# Mutating an antibody against 3-dehydroquinate dehydratase

The target was 3-dehydroquinate dehydratase from Trichlorobacter lovleyi: MRILVLHGPNLNLLGKREPEIYGTLSLDDINGALEALGAEFESDLGFFQSNSEGALVDAIQQAPENYDGILINPAAYTHTSVALRDALAAIGLPFVEVHLSNIHRREEFRHHSYLAPLALGQICGFGLDSYLLGLRALFNHIKN

The starting antibody Fv, numbered sequentially along each chain, was: VH: EVTLKESGPALVKPTQTLTLTCTFSGFSSSDKDPSFGWIRQPPGKALEWLANIYSIDVAVYNPSLKNRLTISKDTSKNQVVLTMTNMDPVDTATYYCARIIEQHFAVWGQGTMVTVSS VL: DIQMTQSPSSLSASVGDRVTITCLASEDIYSNLAWYQQKPGKAPKLLIYAADNLESGVPSRFSGSGSGTDYTLTISSLQPEDFATYYCQQYFSLPRTFGGGTKVEIK

Folding the sequences together gives this model.
Amino acid sequence: MRILVLHGPNLNLLGKREPEIYGTLSLDDINGALEALGAEFESDLGFFQSNSEGALVDAIQQAPENYDGILINPAAYTHTSVALRDALAAIGLPFVEVHLSNIHRREEFRHHSYLAPLALGQICGFGLDSYLLGLRALFNHIKN
Amino acid sequence: EVTLKESGPALVKPTQTLTLTCTFSGFSSSDKDPSFGWIRQPPGKALEWLANIYSIDVAVYNPSLKNRLTISKDTSKNQVVLTMTNMDPVDTATYYCARIIEQHFAVWGQGTMVTVSS
Amino acid sequence: DIQMTQSPSSLSASVGDRVTITCLASEDIYSNLAWYQQKPGKAPKLLIYAADNLESGVPSRFSGSGSGTDYTLTISSLQPEDFATYYCQQYFSLPRTFGGGTKVEIK
């Protein structure tokens, strides 16, 4: 099976910005750990990060051509993007929403997700493990 | 300035195990656990990816070689080590280590030529 | 595996020429593409990452373009130091794969 991994805005700065708050975990570390897990599941992963809402919409729209599911950390667009929500609804692929931090412990405006009602599930607050658990959940769903 | 230097034997006999060391320097204190890859190039041929090791000590391998390769990293010694078992004459190549930044190979070592012959 | 097809495999050009090298991926790589320069007996050197981002210290005569499956490296005015072999490489998925190379030679 083939999974597209999407990273939203500012996630390219992980490990470089405010390491005392976000630690030293980089996007390369996240993608590498996911690649290692994908090898265990006979699964190919592709990775895309963008700060552009439009670029993420385009990637979602093209995903059915080559992918069976989506693992997405929408970052800030979680809380604002009807566009990402509508793209995910339109293509009909299963997806899991993930977050490094527990968004419910942050500012009130981060407590709502436009994607969560359409997702298979949402995993937040476990750092790297949010991605790894999300990927496992997605694999198990698709294999059923 | 980031520099990488590969070291290891120039000649290996078939069936022997190759061990290559990449020594790295010039990293800033904010770059505590950098990621690296190994790539090889047979004489006159294209580049072939071997393995990556990430700052969280996770490794991924080229599936065509996965049972022969082991990569490890010791940031306290500024070293990345590649081990390749059961060497064959077709494995004759220049072997490069490279620094990974945003999944691409940003800085390359000068390479070390390894010849596999009886 | 994502196959990377470079064309041409070699070309001859004169100093001052505009040179274009193409790279075709067997599927969409979402601009996760790097270009490398390699001179004889030397290591590859990164020129372009993310399809169109010029690496620091690389002359502005080098540029990258493309999206999806089709990517291009352009040298706007070839210089004597640009005679080398050029490789594209996708880093979208495993295994990481390189193009077969394009050798740029003096006419």

All structures and effects here came from computation, and none from experiment.

## Heavy Q103M and light Y30L

The first mutant, heavy Q103M with light Y30L, gave a predicted gain. In CDR-H3, methionine gave up a hydrogen bond to target N31 but lay against both N31 and D28, keeping its backbone bond to D28. In CDR-L1, leucine held target F48 and A59 and let go of L4. Nonpolar contact may have been enough at both sites, though neither mutation was tested alone. This mutant became the template, the design on which further mutations were made.

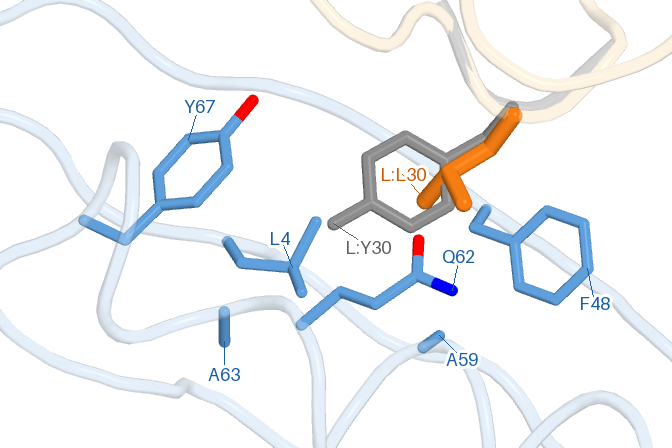
Light Y30L is shown near target L4, F48 and A59, with the old side chain gray, the new one orange and the target blue. Here and below, any dashes link polar atoms that lie close in one sampled model; the description keeps to bonds found in a majority of the models.

## Heavy V60T and light R96K

For heavy V60T with light R96K, the predicted effect was slightly positive. Threonine in CDR-H2 touched E35 and A36 on a target helix, as valine had, and lysine in CDR-L3 preserved the salt bridge to E35. Heavy Y54 regained a contact with target D28 that the first mutant had lost, which may have helped. Both mutations entered the template.

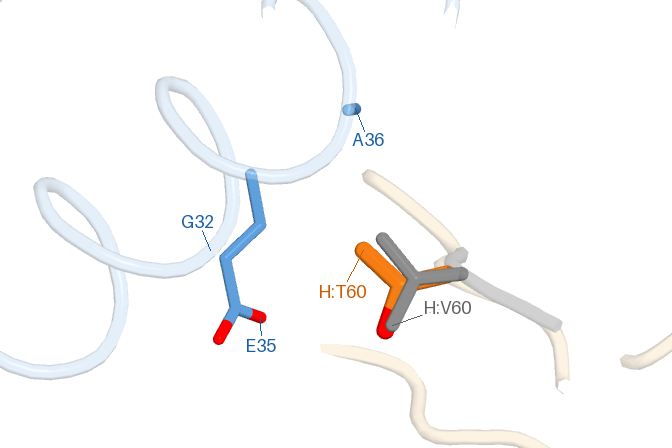
Heavy V60T is shown beside target G32, E35 and A36.

## Heavy K32T and A106S

Heavy K32T and A106S together made no real difference to the score. Threonine in CDR-H1 reached a target loop and hydrogen-bonded to the backbone of G15, while heavy 106 made no lasting contact in either form. So an added bond did not guarantee a gain, and the template stayed as it was.

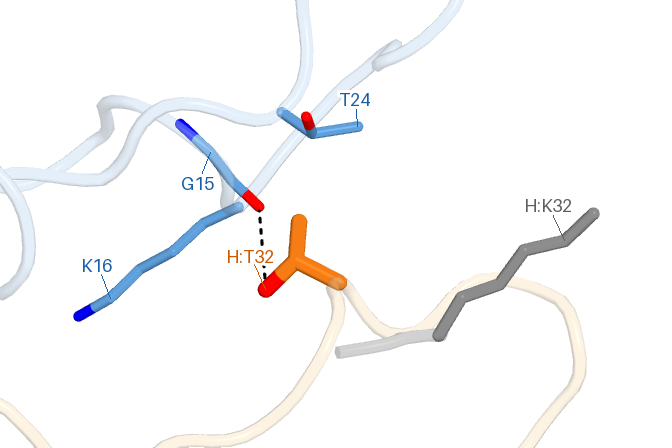
Heavy K32T is shown near target G15, K16 and T24, with the old binder laid onto the new pose.

## Heavy S55K and I101H

Next came heavy S55K with I101H, which scored level with the template. Lysine in CDR-H2 traded serine's side-chain hydrogen bond to target D29 for one to the backbone of T24. In CDR-H3, where isoleucine had only grazed target D28, histidine bonded to target K16. These changes may have cancelled out, and neither mutation was kept.

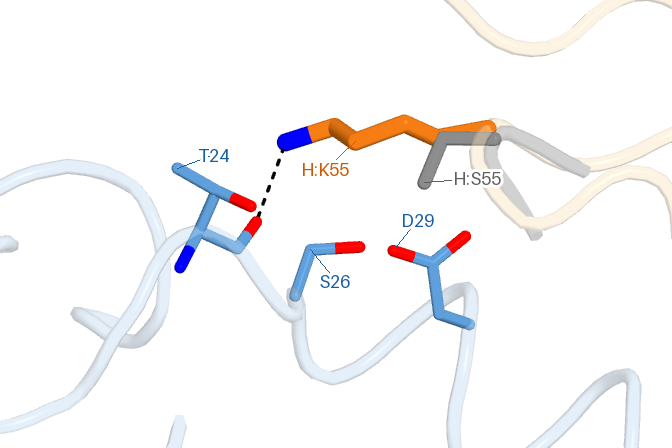
Heavy S55K is shown with target T24, S26 and D29.

## Heavy S30K, S55Y and E102Y, and light L30F

Combining heavy S30K, S55Y and E102Y with light L30F produced a predicted loss. Heavy 30 still had no stable contact. Heavy Y55 leaned on target T24 but lacked the side-chain bond to D29, and heavy Y102 replaced the salt bridge to target K16 with hydrogen bonds to K16 and N12. Light F30 added target Q62. Perhaps the extra aromatic contact could not repay the loss of two well-matched polar interactions. The mutant was dropped.

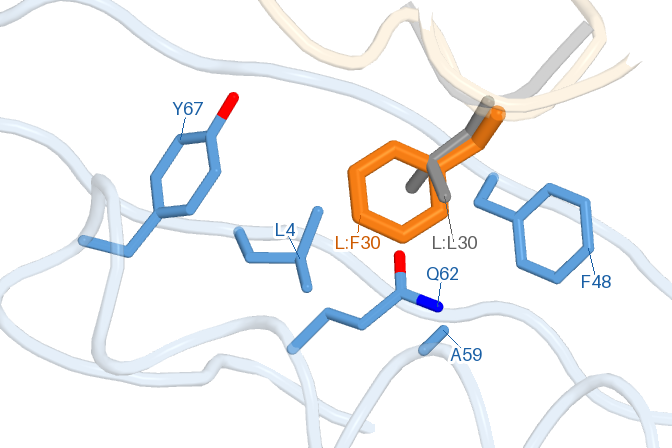
Light L30F is shown against target F48, A59 and Q62.

## Light L30W, S93F, L94N and K96H

The mutant with light L30W, S93F, L94N and K96H was far inferior by the score. Tryptophan added target Q62, and phenylalanine spread over target R2, D44, L45 and G46, where serine had made little contact. Asparagine hydrogen-bonded to target E35, but histidine, shorter than lysine and mostly uncharged, lost the salt bridge to it.

Hydrogen bonds from heavy Y54 to target E35 and from light N32 to target F47 also vanished. Leaving E35 without its positive partner was a plausible cause, although the bulky rings could also have disturbed the fit. The template was retained.

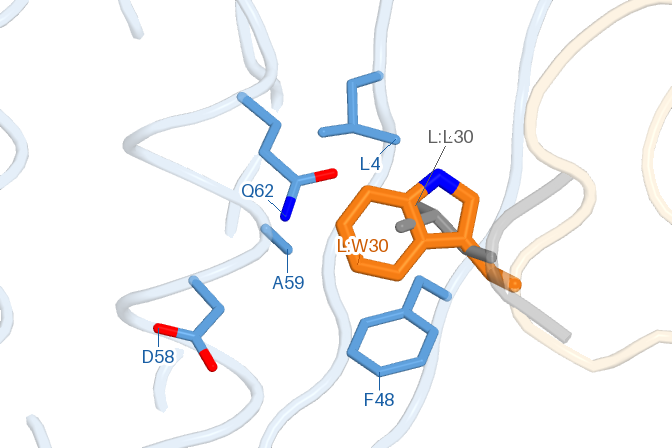
Light L30W is shown among target F48, A59 and Q62.

## Heavy T60V and light L94V

With heavy T60V and light L94V, the predicted effect was neutral. Heavy V60 kept target E35 and A36 and added G32, while light V94 rested on E35 as leucine had. Both sites appeared tolerant of conservative changes, and the template stood.

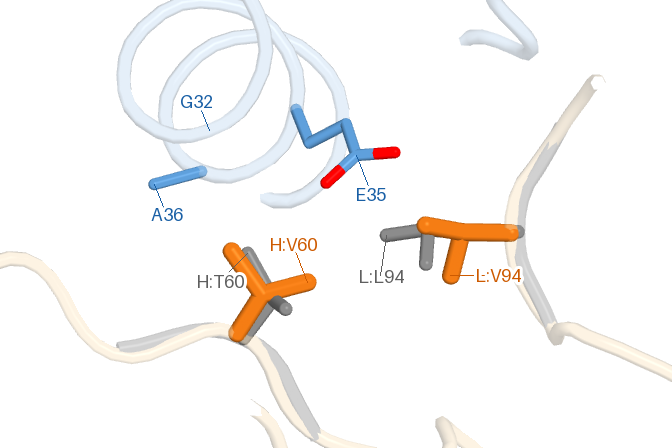
Heavy T60V and light L94V are shown around target G32, E35 and A36.

## Heavy S55K and I56Y

Heavy S55K returned alongside heavy I56Y, and the predicted effect was negative. Lysine again bonded to target T24 in place of the side-chain bond to D29. Tyrosine lost isoleucine's contact with target D29 and only brushed L25, while heavy V58 came off target A33. Since S55K had appeared in a neutral mutant, suspicion fell on the tyrosine, though heavy I101H might have masked a cost there. Neither mutation was carried forward.

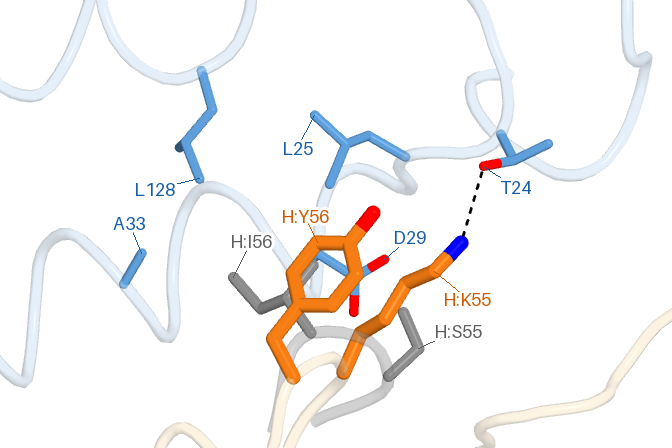
Heavy S55K and I56Y are shown near target T24, L25, D29 and A33.

## Heavy Y54A and light L94R

A predicted loss followed from heavy Y54A with light L94R. The CDR-H2 tyrosine had covered target D28 and G32 and bonded to E35, whereas alanine scarcely reached the helix. Light R94 left target E35 for A39, and the salt bridge from heavy E102 to target K16 disappeared. Removing the ring probably left a gap, but either mutation could have been responsible. The template was unchanged.

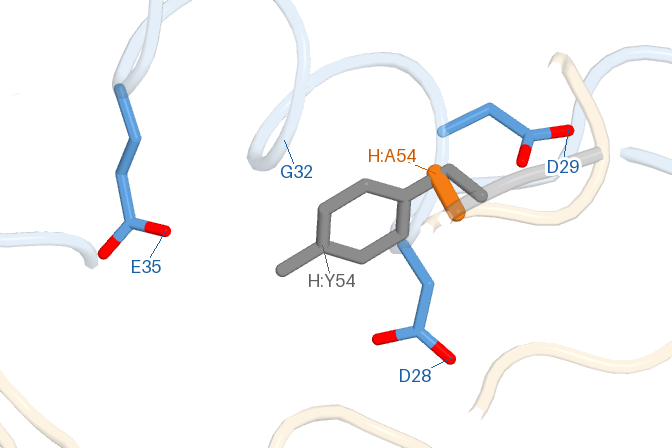
Heavy Y54A is shown facing target D28, D29, G32 and E35.

## Heavy D33N, P34L and I101K, and light L94I

Heavy D33N, P34L and I101K, joined by light L94I, proved superior by the score. Heavy N33 in CDR-H1 gained a contact with target S26. Heavy 34 still had no lasting contact, heavy 101 still only grazed target D28, and light 94 stayed on target E35. Meanwhile, heavy I56 picked up target L25 and a backbone hydrogen bond to D29.

Removing a negative charge and adding a positive one may have suited the acidic stretch at target D28 and D29, but no single mutation could be credited. This mutant became the template.

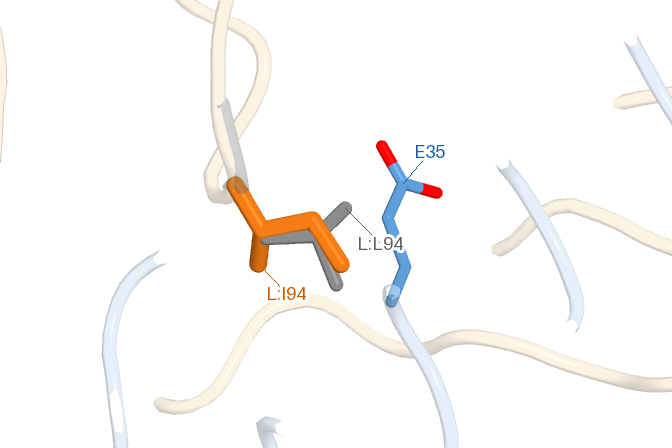
Light L94I is shown next to target E35.

## Heavy M103Q and light L30F

Heavy M103Q with light L30F brought a slight predicted loss. Glutamine kept target D28 but lost methionine's contact with N31, while phenylalanine touched target F48 and A59 just as leucine had. Heavy S55 also lost its side-chain bond to target D29. The result fitted a mild preference for methionine without isolating it, and the mutant was set aside.

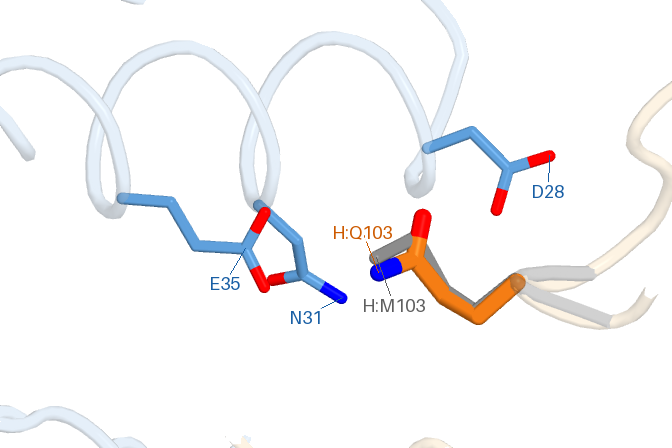
Heavy M103Q is shown with target D28, N31 and E35.

## Heavy Y54R and light E27Q

By the score, heavy Y54R with light E27Q was inferior to the template. Arginine formed salt bridges with target D28 and E35, but heavy I56 and E102 lost their backbone bonds to the helix. In CDR-L1, glutamine exchanged the salt bridge to target R2 for contact with N66 and a hydrogen bond to Y67. The new charge pairs apparently did not cover these costs, so the template stayed.

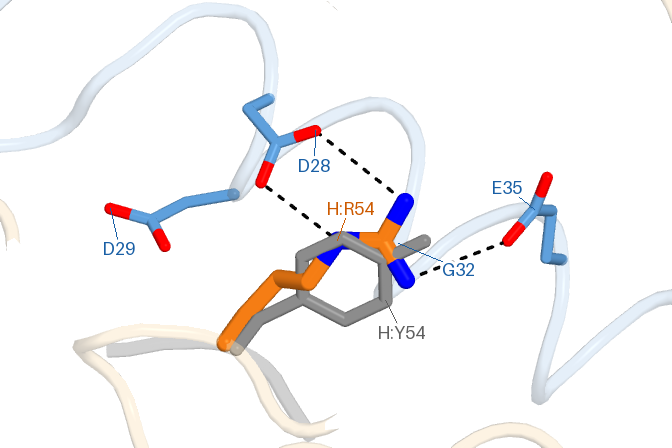
Heavy Y54R is shown over target D28, D29, G32 and E35.

## Heavy K32Y and K101E, and light S93T and K96R

Heavy K32Y and K101E with light S93T and K96R left the score about where it was. Heavy Y32 settled on target G15, P19 and T24, in a region lysine had only skimmed, and light T93 bonded to the backbone of target L45. Light R96 kept the bridge to target E35, but heavy S55 lost its side-chain bond to target D29. Heavy 101 remained peripheral, and its charge reversal cast doubt on any need for a positive charge there. Nothing was adopted.

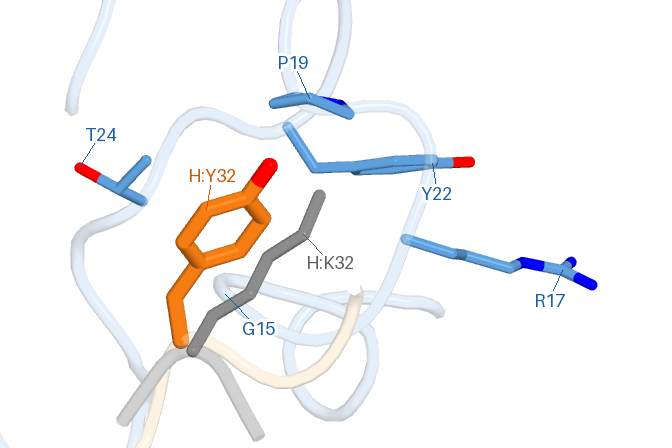
Heavy K32Y is shown beside target G15, P19 and T24.

## Light L30Y and I94T

Light L30Y with I94T yielded neither a predicted gain nor a loss. Tyrosine recovered target L4, and threonine added a hydrogen bond to target E35 as heavy Y54 lost its own. The tie hinted that leucine at light 30 was not essential, and the template remained.

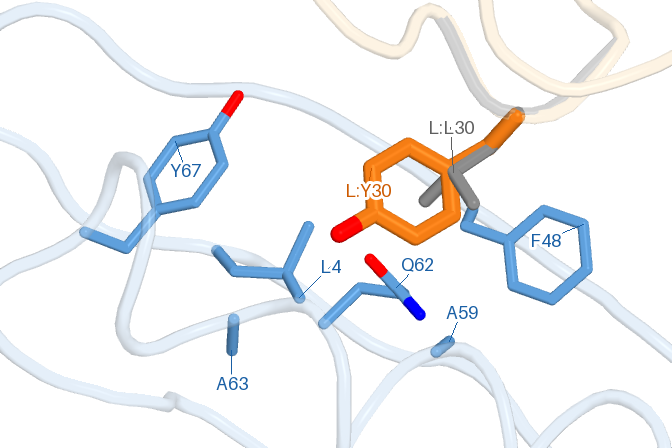
Light L30Y is shown near target L4, F48 and A59.

## The resulting design

The best design carried heavy D33N, P34L, V60T, I101K and Q103M with light Y30L, L94I and R96K. It was far superior to the start by the score, and its interface was predicted with confidence.

Its sequence was: VH: EVTLKESGPALVKPTQTLTLTCTFSGFSSSDKNLSFGWIRQPPGKALEWLANIYSIDVATYNPSLKNRLTISKDTSKNQVVLTMTNMDPVDTATYYCARIKEMHFAVWGQGTMVTVSS VL: DIQMTQSPSSLSASVGDRVTITCLASEDILSNLAWYQQKPGKAPKLLIYAADNLESGVPSRFSGSGSGTDYTLTISSLQPEDFATYYCQQYFSIPKTFGGGTKVEIK

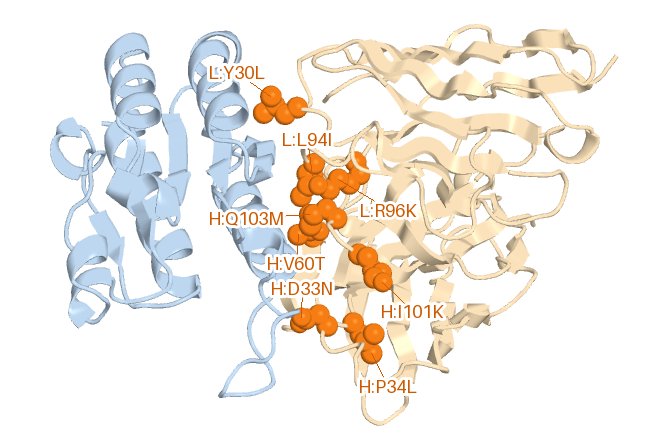
The final complex is shown with the target pale blue, the binder pale orange and the mutated side chains as orange spheres.

So what did this target want? Along its acidic helix, the predictions favored tyrosine at heavy 54, a small hydrogen-bonding serine at heavy 55, and aliphatic side chains at heavy 56 and 103. They favored three charge pairs: lysine or arginine at light 96 for target E35, heavy E102 for target K16, and light E27 for target R2. Light N32 and F92, never varied, held the backbone of target F47. Light 30 accepted leucine or tyrosine, while heavy 60 and light 94 accepted compact, uncharged side chains.

Because mutations always came in groups, the warnings remained inferences. The predictions went against mutants that broke those salt bridges, replaced heavy Y54 or put a ring at heavy 56, even when new contacts formed elsewhere.